A nanobody against an archaeal Roadblock/LC7 protein

The site posed a mixed chemical problem: acidic loops with exposed backbone, which are costly to bury without polar partners, lay beside a helix bearing hydrophobic side chains. It belonged to a Roadblock/LC7 domain-containing protein from a Nitrosopumilaceae archaeon. All structures and binding outcomes here came from a model scoring predicted interfaces, and none was measured.

Target sequence: MLSLLPAQITETLDKECAKWLKRSNVIFIRVLNPLGRPVSGGFKDKAPKMSKEREKTLFSQLRLDSTMRKEFNEYLGELDYTIAKRKKMTVISVPITDYLVVVAVKNEENAKKLAEKLIIKFGKIFA

Starting nanobody: QVQLVESGGGLVQPGRSLRLSCAASGYISNYNKVAWYRQAPGKQRELVASILRKDITGYADSVKGRFTISRDNGKNTVYLQMNSLKPEDTAVYYCNVGSRRYWGQGTQVTVSS

Here is the predicted structure of the unmutated complex.
């Protein structure tokens, strides 16, 4: 199932993602549709290269993980965000509507504050 | 499962106010987004106002400054305060919880002289 966003929304997402990519410690930002396909964002120019097949796998897995967590919404409430600290980077995932915003940053960023900023910026776009 | 029941609609003259209420059967604080939508005859359903997470509000340009969305978690209720009503606000208003997941059956608002 392909997500079809209005062109104005897509343009606004692209502008916001571009601002995030200008931050010195951001490695990538992606906005993923319900199928895990990117509809906005990208990698910083000097980010470690990953084959397109590996990128697709990574984002599909992040999408699936977010979707699987919805099973317990009635007991635990909806997920605010997840933070995965890895040796090379921190990956922050923020579900907003049926989309998933994913940002990877080098550590030393306050991941909680960054997730909250993502919620505000992308939340207003989908509001 | 969340069931939503809207109330507070009616027929009012232009310039008057109405307050819509949406009573929920489940805890609305468990969901990231609550919203009001409306649908006028012959038009697509449109977002009117929303609260994302705790307090991130959004409004359609046509209602900014006149409408206020709020919620009372203790009463498990979402509100829409509609001031300075105009004929173009005439529509069925729908409460929504969970980013388009749960919907009420709607309440009619008619603004006519």
């Amino acid at each position: 199932m392909l997500s079809l966003l209005p062109a104005q929304i897509t343009e606004t997402l692209d502008k916001e993602c571009a601002k995030w990519l200008k931050r010195s410690n951001v490695i990538f930002i992606r906005v993923l549709n319900p199928l895990g396909r990117p509809v906005s964002g990208g990698f910083k120019d000097k980010a470690p290269k990953m084959s397109k097949e590996r990128e697709k796998t990574l984002f599909s897995q992040l999408r699936l993980d977010s979707t699987m967590r919805k099973e317990f919404n009635e007991y635990l409430g909806e997920l605010d965000y997840t933070i995965a600290k890895r040796k090379k980077m921190t990956v922050i995932s923020v579900p907003i509507t049926d989309y998933l915003v994913v940002v990877a940053v080098k550590n030393e960023e306050n991941a909680k504050k960054l997730a909250e900023k993502l919620i505000i910026k992308f939340g207003k776009i989908f509001a | 499962q969340v069931q939503l029941v809207e109330s507070g609609g009616g027929l009012v003259q232009p310039g008057r106010s109405l307050r819509l209420s949406c009573a929920a059967s489940g805890y609305i604080s468990n969901y990231n987004k609550v919203a009001w939508y409306r649908q006028a005859p012959g038009k697509q359903r449109e977002l009117v106002a929303s609260i994302l997470r705790k307090d991130i509000t959004g409004y359609a340009d046509s209602v900014k400054g006149r409408f206020t969305i709020s919620r009372d978690n203790g009463k498990n209720t979402v509100y829409l305060q509609m001031n300075s009503l105009k004929p173009e606000d005439t529509a069925v208003y729908y409460c929504n919880v969970g980013s388009r997941r749960y919907w009420g059956q709607g309440t009619q608002v008619t603004v006519s002289s």

Numbering runs sequentially along each chain, without an antibody scheme. Initially, the binder's CDR1 lay along target Gly77 to Leu79, CDR2 reached target Asp80, Pro95 and the helix from Ile119 to Lys124, and CDR3 touched target Thr97. Each candidate changed the best binder so far, called the reference.

1. Changing tyrosine 31 to serine in CDR1 and serine 50 to tyrosine in CDR2 gave a candidate inferior by the score. Tyr31 had rested against target Glu78, while Ser50 only grazed target Ala127. The candidate could not be placed reliably, so lost packing and added bulk both remained possible causes.

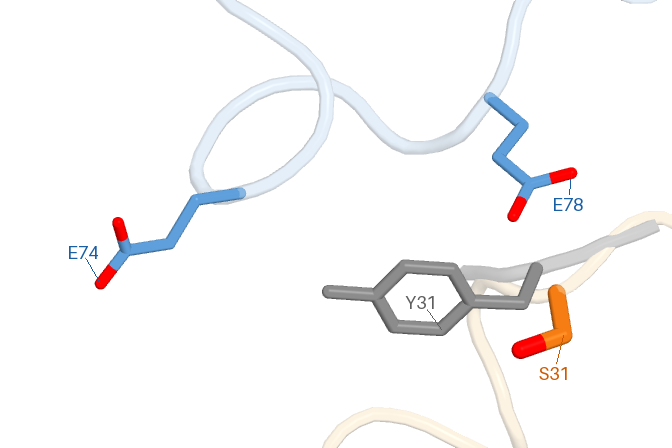
Tyrosine 31 to serine near target Glu74 and Glu78, with the old side chain gray, the new one orange and target residues blue. The close-ups each come from a single predicted structure, whose polar contacts are dashed; only those that persist from model to model count as bonds in the text.

2. With arginine 53 to leucine and glycine 58 to asparagine, both in CDR2, weaker binding was expected. Arg53 had formed a salt bridge with target Asp80, hydrogen-bonded to the Asp80 and Pro95 backbone, and leaned on Ile119. Gly58 had brushed target Ala127. No dependable pose emerged, but leucine could have supplied none of those polar bonds.

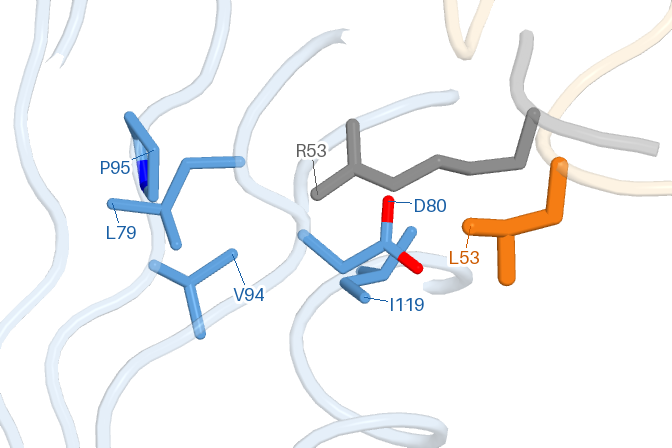
Arginine 53 to leucine near target Asp80, Pro95 and Ile119.

3. Lysine 33 to arginine in CDR1 was superior by the score, and this candidate became the reference. The lysine had only skimmed target Glu78, Thr97 and Phe126, whereas arginine settled against Thr97. With the charge unchanged, the benefit probably came from its longer reach and broad guanidinium group.

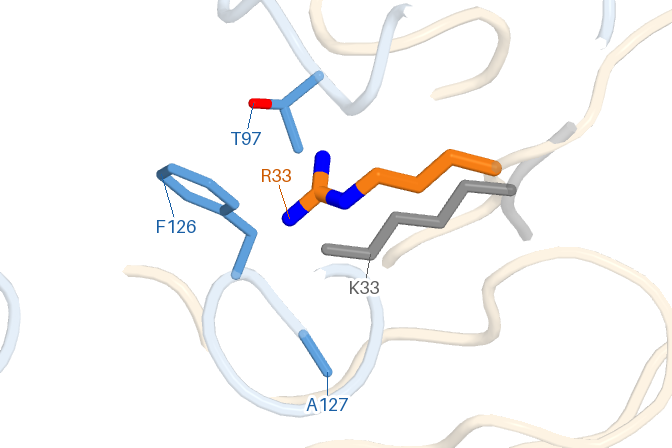
Lysine 33 to arginine near target Thr97, Phe126 and Ala127.

4. Arginine 101 to threonine in CDR3 left the score essentially level and was not kept. Neither side chain made a lasting contact with the target, which presumably explained the indifference.

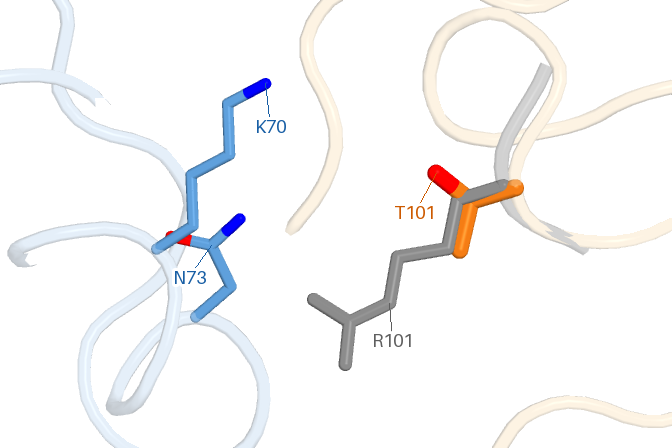
Arginine 101 to threonine, with target Lys70 and Asn73.

5. Leucine 52 to tyrosine in CDR2, with glycine 98 to tyrosine in CDR3, was expected to weaken binding. Leu52 had sat against target Gly123, and Gly98 had just reached target Glu78. Either new ring may have crowded the interface, although there was no trustworthy pose to check.

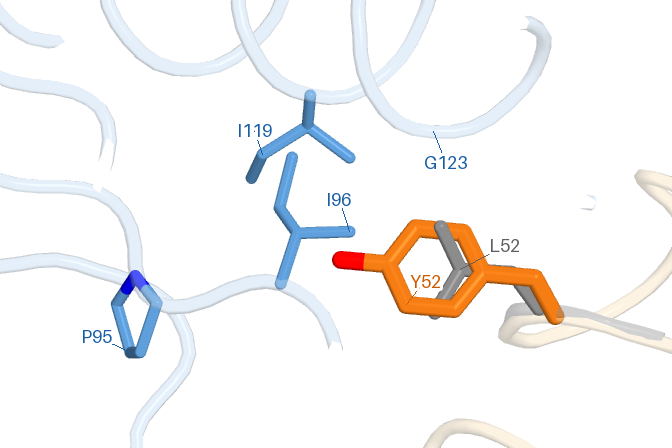
Leucine 52 to tyrosine near target Ile96, Ile119 and Gly123.

6. The CDR2 pair of serine 50 to leucine and threonine 57 to lysine was far inferior by the score. Both original residues had lightly touched Ala127, the target's last residue. The candidate's placement was uncertain, and such slight contacts did not explain so large a loss.

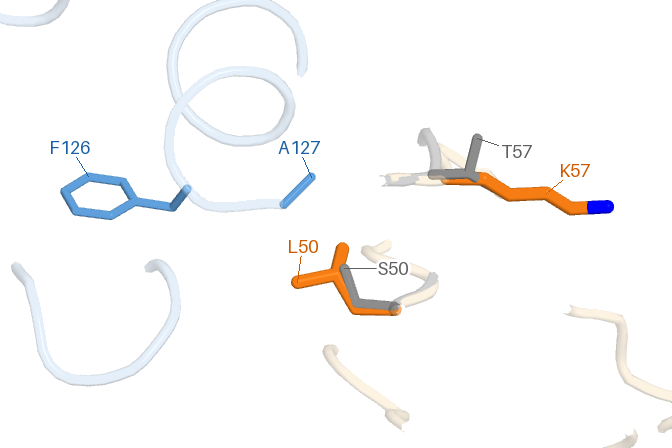
Serine 50 to leucine and threonine 57 to lysine, laid onto the earlier pose near target Phe126 and Ala127.

7. Tyrosine 31 to histidine, together with arginine 33 back to lysine, gave a predicted weaker binder. The pose shifted. Where Tyr31 had simply leaned on target Glu78, His31 hydrogen-bonded to Glu78 and the Leu79 backbone, touched Leu79 and Pro95, and paired backbones with Thr97. Lys33 met target Ala127 instead of Thr97. Binder Tyr27 and Ser29 gained bonds to target Glu78, but binder Gln1 lost its bond to Glu74, and binder Asn30 left Gly77 and rearranged its bond to Glu78. The new hydrogen bonds apparently did not repay what was given up.

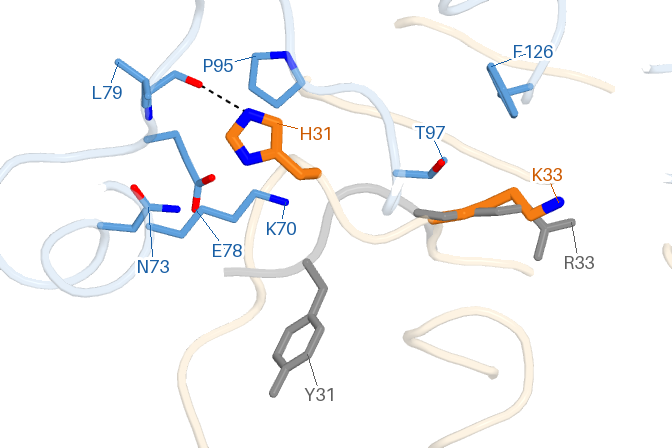
Tyrosine 31 to histidine and arginine 33 to lysine near target Glu78, Leu79 and Thr97, with the old binder laid onto the new pose.

8. Combining tyrosine 31 to phenylalanine with glycine 58 to alanine was expected to weaken binding greatly. The old residues had lain against target Glu78 and just within reach of Ala127, respectively, and no convincing pose was found for the new ones. Phenylalanine preserved the ring, whereas alanine put a possibly obstructive methyl where there had been no side chain.

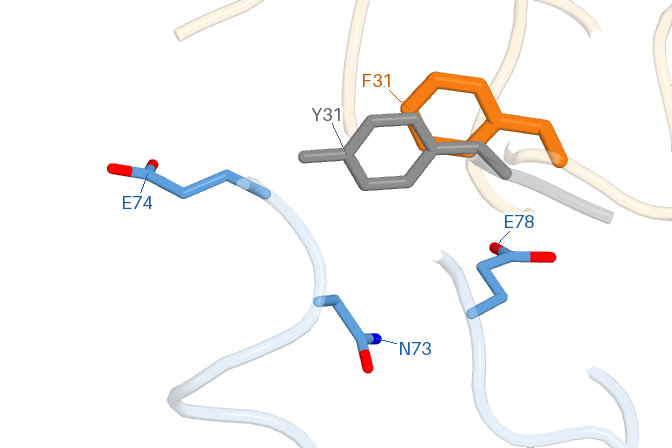
Tyrosine 31 to phenylalanine near target Asn73, Glu74 and Glu78.

9. Glycine 58 to threonine alone was far inferior by the score. A glancing contact with target Ala127 gave way to an unresolved binding mode. Since the candidates with asparagine and alanine here had also lost ground, this position probably needed glycine's small size or backbone freedom.

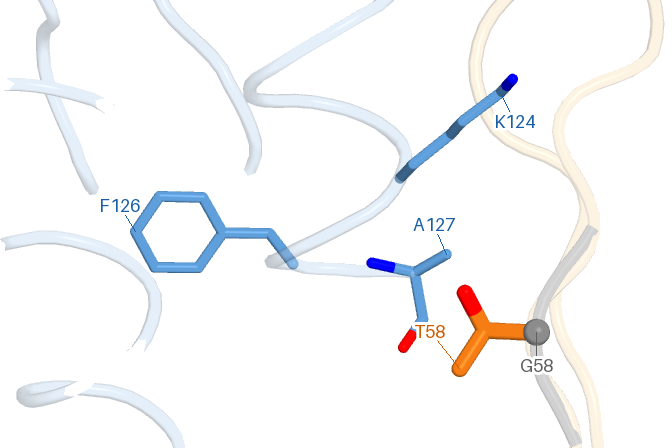
Glycine 58 to threonine, laid onto the earlier pose near target Lys124, Phe126 and Ala127.

10. Tyrosine 31 to glycine plus arginine 53 to glutamine yielded an expected weaker binder. In this reference, Tyr31 touched target Glu78, while Arg53 paired with target Glu116 and lay against Ile119. The model found no reliable arrangement, perhaps because a packing surface and a complementary charge had both gone.

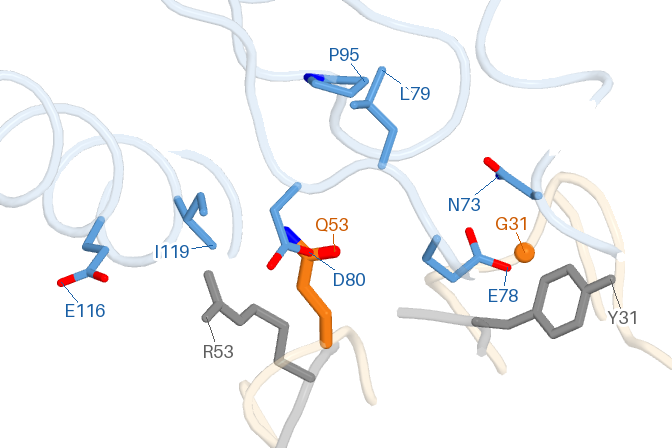
Arginine 53 to glutamine and tyrosine 31 to glycine near target Glu78, Asp80, Glu116 and Ile119.

11. For leucine 52 to serine, much weaker binding was predicted. Leucine had covered target Gly123, where the lack of a side chain exposed the helix surface. Serine gave no credible pose and was probably too small and polar for that patch, while the earlier tyrosine may have been too large.

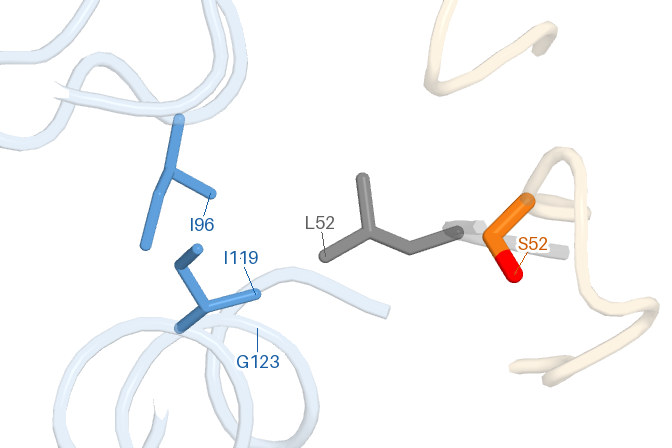
Leucine 52 to serine near target Ile96, Ile119 and Gly123.

12. Tyrosine 31 to serine with arginine 33 to valine proved far inferior by the score. The original residues had rested on target Glu78 and Thr97, respectively. The shorter replacements plausibly reached neither, though the complex could not be modelled with confidence.

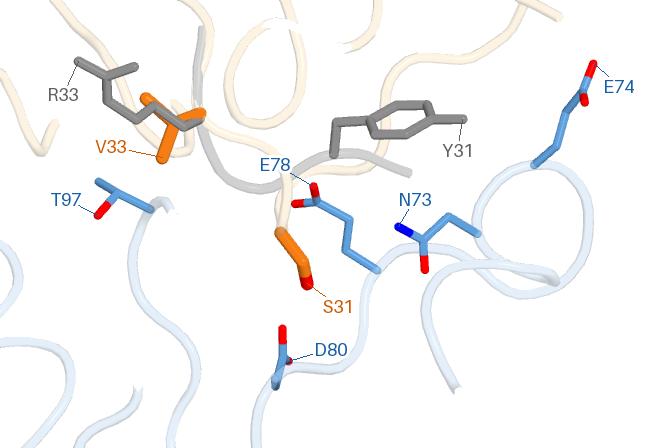
Tyrosine 31 to serine and arginine 33 to valine, laid onto the earlier pose near target Glu78 and Thr97.

13. Tyrosine 31 to phenylalanine, with lysine 54 to phenylalanine in CDR2, was expected to strengthen binding, and both entered the reference. Phe31 kept the contact with target Glu78. Lys54 had had no steady partner, but Phe54 lay across target Glu116, Ile119 and Ile120. Covering this largely hydrophobic patch seemed the likely benefit, although neither change was tested alone.

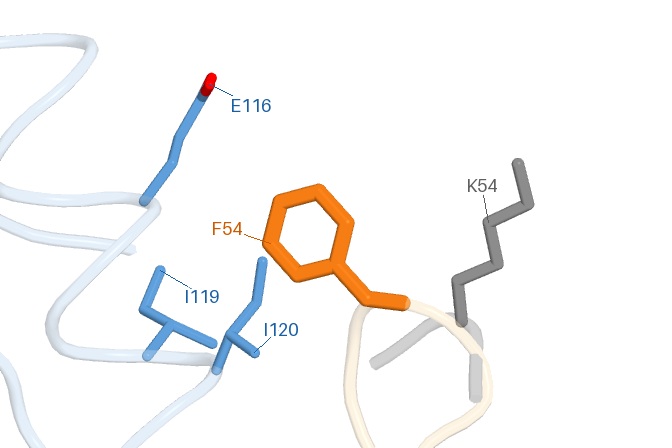
Lysine 54 to phenylalanine near target Glu116, Ile119 and Ile120, with the old binder laid onto the new pose.

14. Phenylalanine 31 to leucine and phenylalanine 54 to tyrosine together scored about even with the reference and were not adopted. Leu31 scarcely reached target Glu78. Tyr54 retained target Glu116 and Ile119, lost Ile120 and hydrogen-bonded to Asp80. Binder Asn32, Ile56 and Thr57 gained contacts with target Glu78, Ile119 and Lys124, respectively, while binder Gln1 lost its bond to Glu74. The gains and losses seemed to cancel.

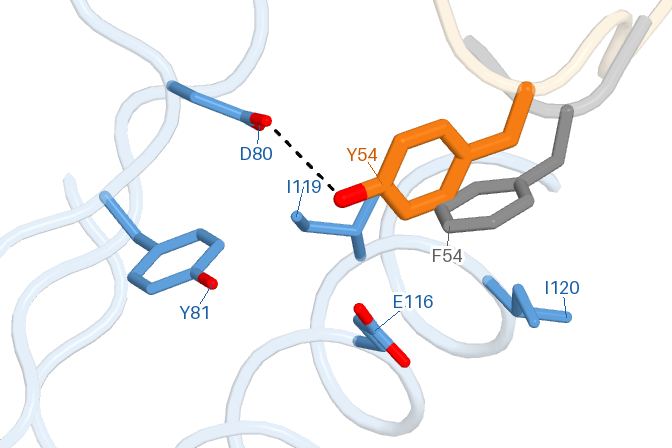
Phenylalanine 54 to tyrosine near target Asp80, Glu116, Ile119 and Ile120.

15. The candidate carrying phenylalanine 31 to valine and arginine 53 to leucine was expected to be a far weaker binder. Phe31 had touched target Glu78, and Arg53 had engaged target Asp80, Pro95 and Ile119. As before with leucine at 53, no secure pose appeared, consistent with a need for arginine's polar bonds, though valine may have contributed.

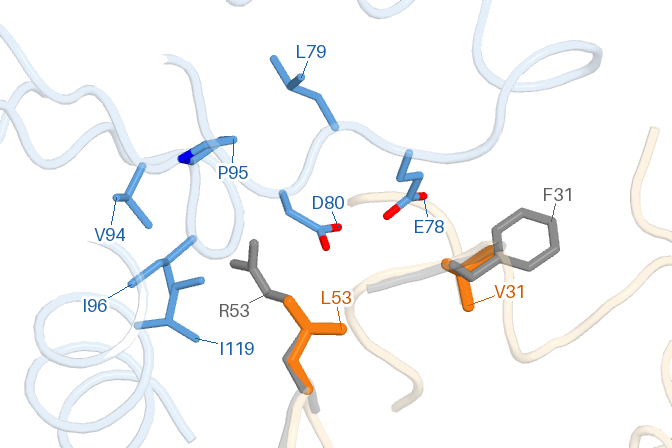
Arginine 53 to leucine and phenylalanine 31 to valine near target Glu78, Asp80, Pro95 and Ile119.

16. Valine 34 to leucine in CDR1 and serine 99 to threonine in CDR3 were jointly superior by the score and were carried forward. Ser99 had only brushed target Asp98, whereas Thr99, with its extra methyl, sat against target Thr97. Neither residue at 34 steadily touched the target, but an indirect effect through the nanobody's own packing remained possible.

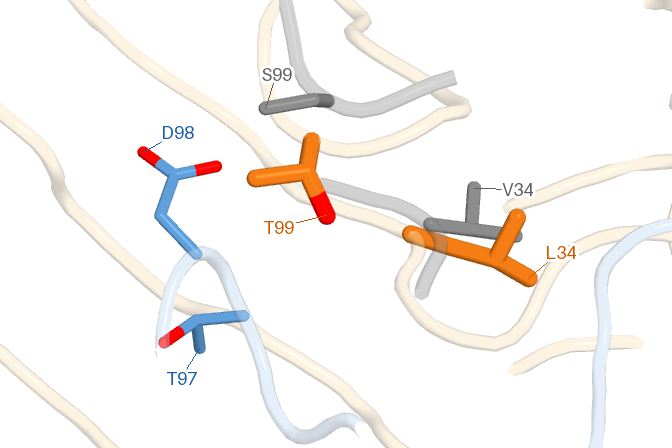
Serine 99 to threonine and valine 34 to leucine, with target Thr97 and Asp98.

17. Leucine 52 to isoleucine, paired with arginine 100 to glycine in CDR3, was inferior by the score. Ile52 kept leucine's contact with target Gly123 but not Ala127, and binder Ile56 lost its hold on Gly123. Glycine also removed Arg100's salt bridge to target Asp98. Poorer fit, the missing charge or both could have been responsible.

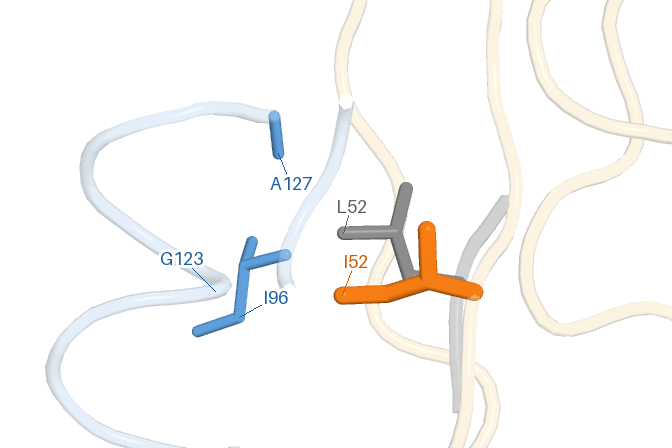
Leucine 52 to isoleucine near target Ile96, Gly123 and Ala127.

18. Arginine 101 to aspartate made no appreciable difference to predicted binding, so the reference stood. Arginine had had no stable target partner, and aspartate brought a like charge near target Glu78. Any repulsion seemed small, perhaps because the position was peripheral.

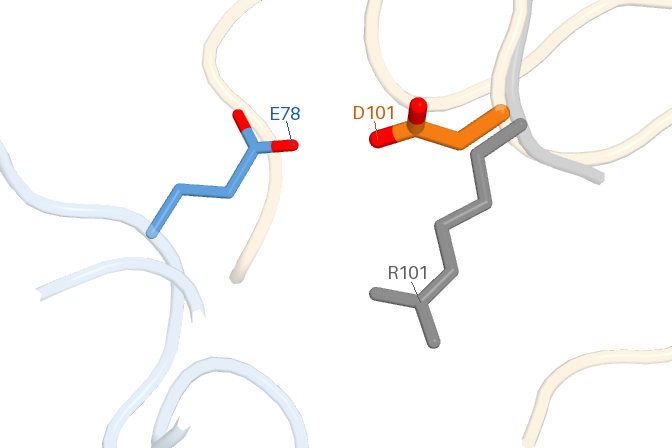
Arginine 101 to aspartate near target Glu78.

19. Arginine 53 to tyrosine was far inferior by the score. Arginine had bridged to target Asp80, bonded to the Asp80 and Pro95 backbone and rested on Ile119, while tyrosine produced no reliable pose. This single change was the clearest sign that the site favored a positive group donating several hydrogen bonds.

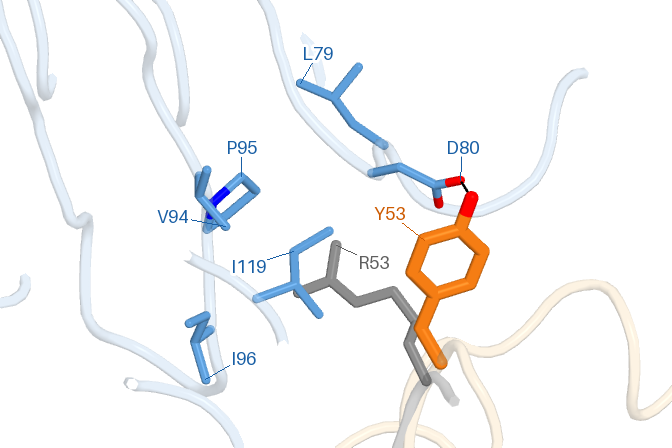
Arginine 53 to tyrosine near target Asp80, Pro95 and Ile119.

The best design was candidate 16, carrying Phe31, Arg33, Leu34, Phe54 and Thr99. It was far superior to the start by the score, and its interface was predicted with confidence.

Final nanobody: QVQLVESGGGLVQPGRSLRLSCAASGYISNFNRLAWYRQAPGKQRELVASILRFDITGYADSVKGRFTISRDNGKNTVYLQMNSLKPEDTAVYYCNVGTRRYWGQGTQVTVSS

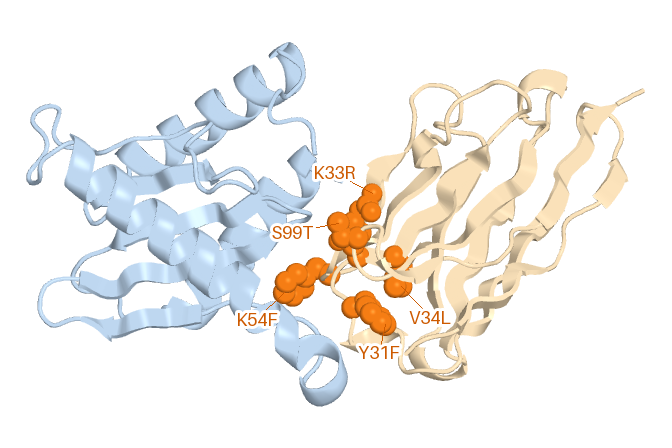
The final complex, with the target pale blue, the binder pale orange and side chains differing from the start as orange spheres.

Against the target's acidic loops, the predictions favored well-placed positive charge and backbone hydrogen bonds. Binder Arg53 engaged target Asp80 and Pro95, binder Arg100 paired with target Asp98, and binder Asn30 and Asn32 bonded to target Glu78 and Leu79. Charge at binder position 101 mattered little. The preferred designs also placed an aromatic ring at 31 against target Glu78 and threonine at 99 against target Thr97. Arginine outscored lysine at 33, although it was not among the final steady contacts.

Against the target's helix, the predictions favored hydrophobic cover: leucine at 52 over Gly123 and Ala127, an aromatic ring at 54 over Glu116 and Ile119, and isoleucine at 56 along Ile120, Gly123 and Lys124. They argued most clearly against replacing binder Arg53, making Leu52 small and polar, or giving Gly58 a side chain. Larger residues at binder positions 50, 57 and 98 also looked unfavorable, but were tested only in pairs.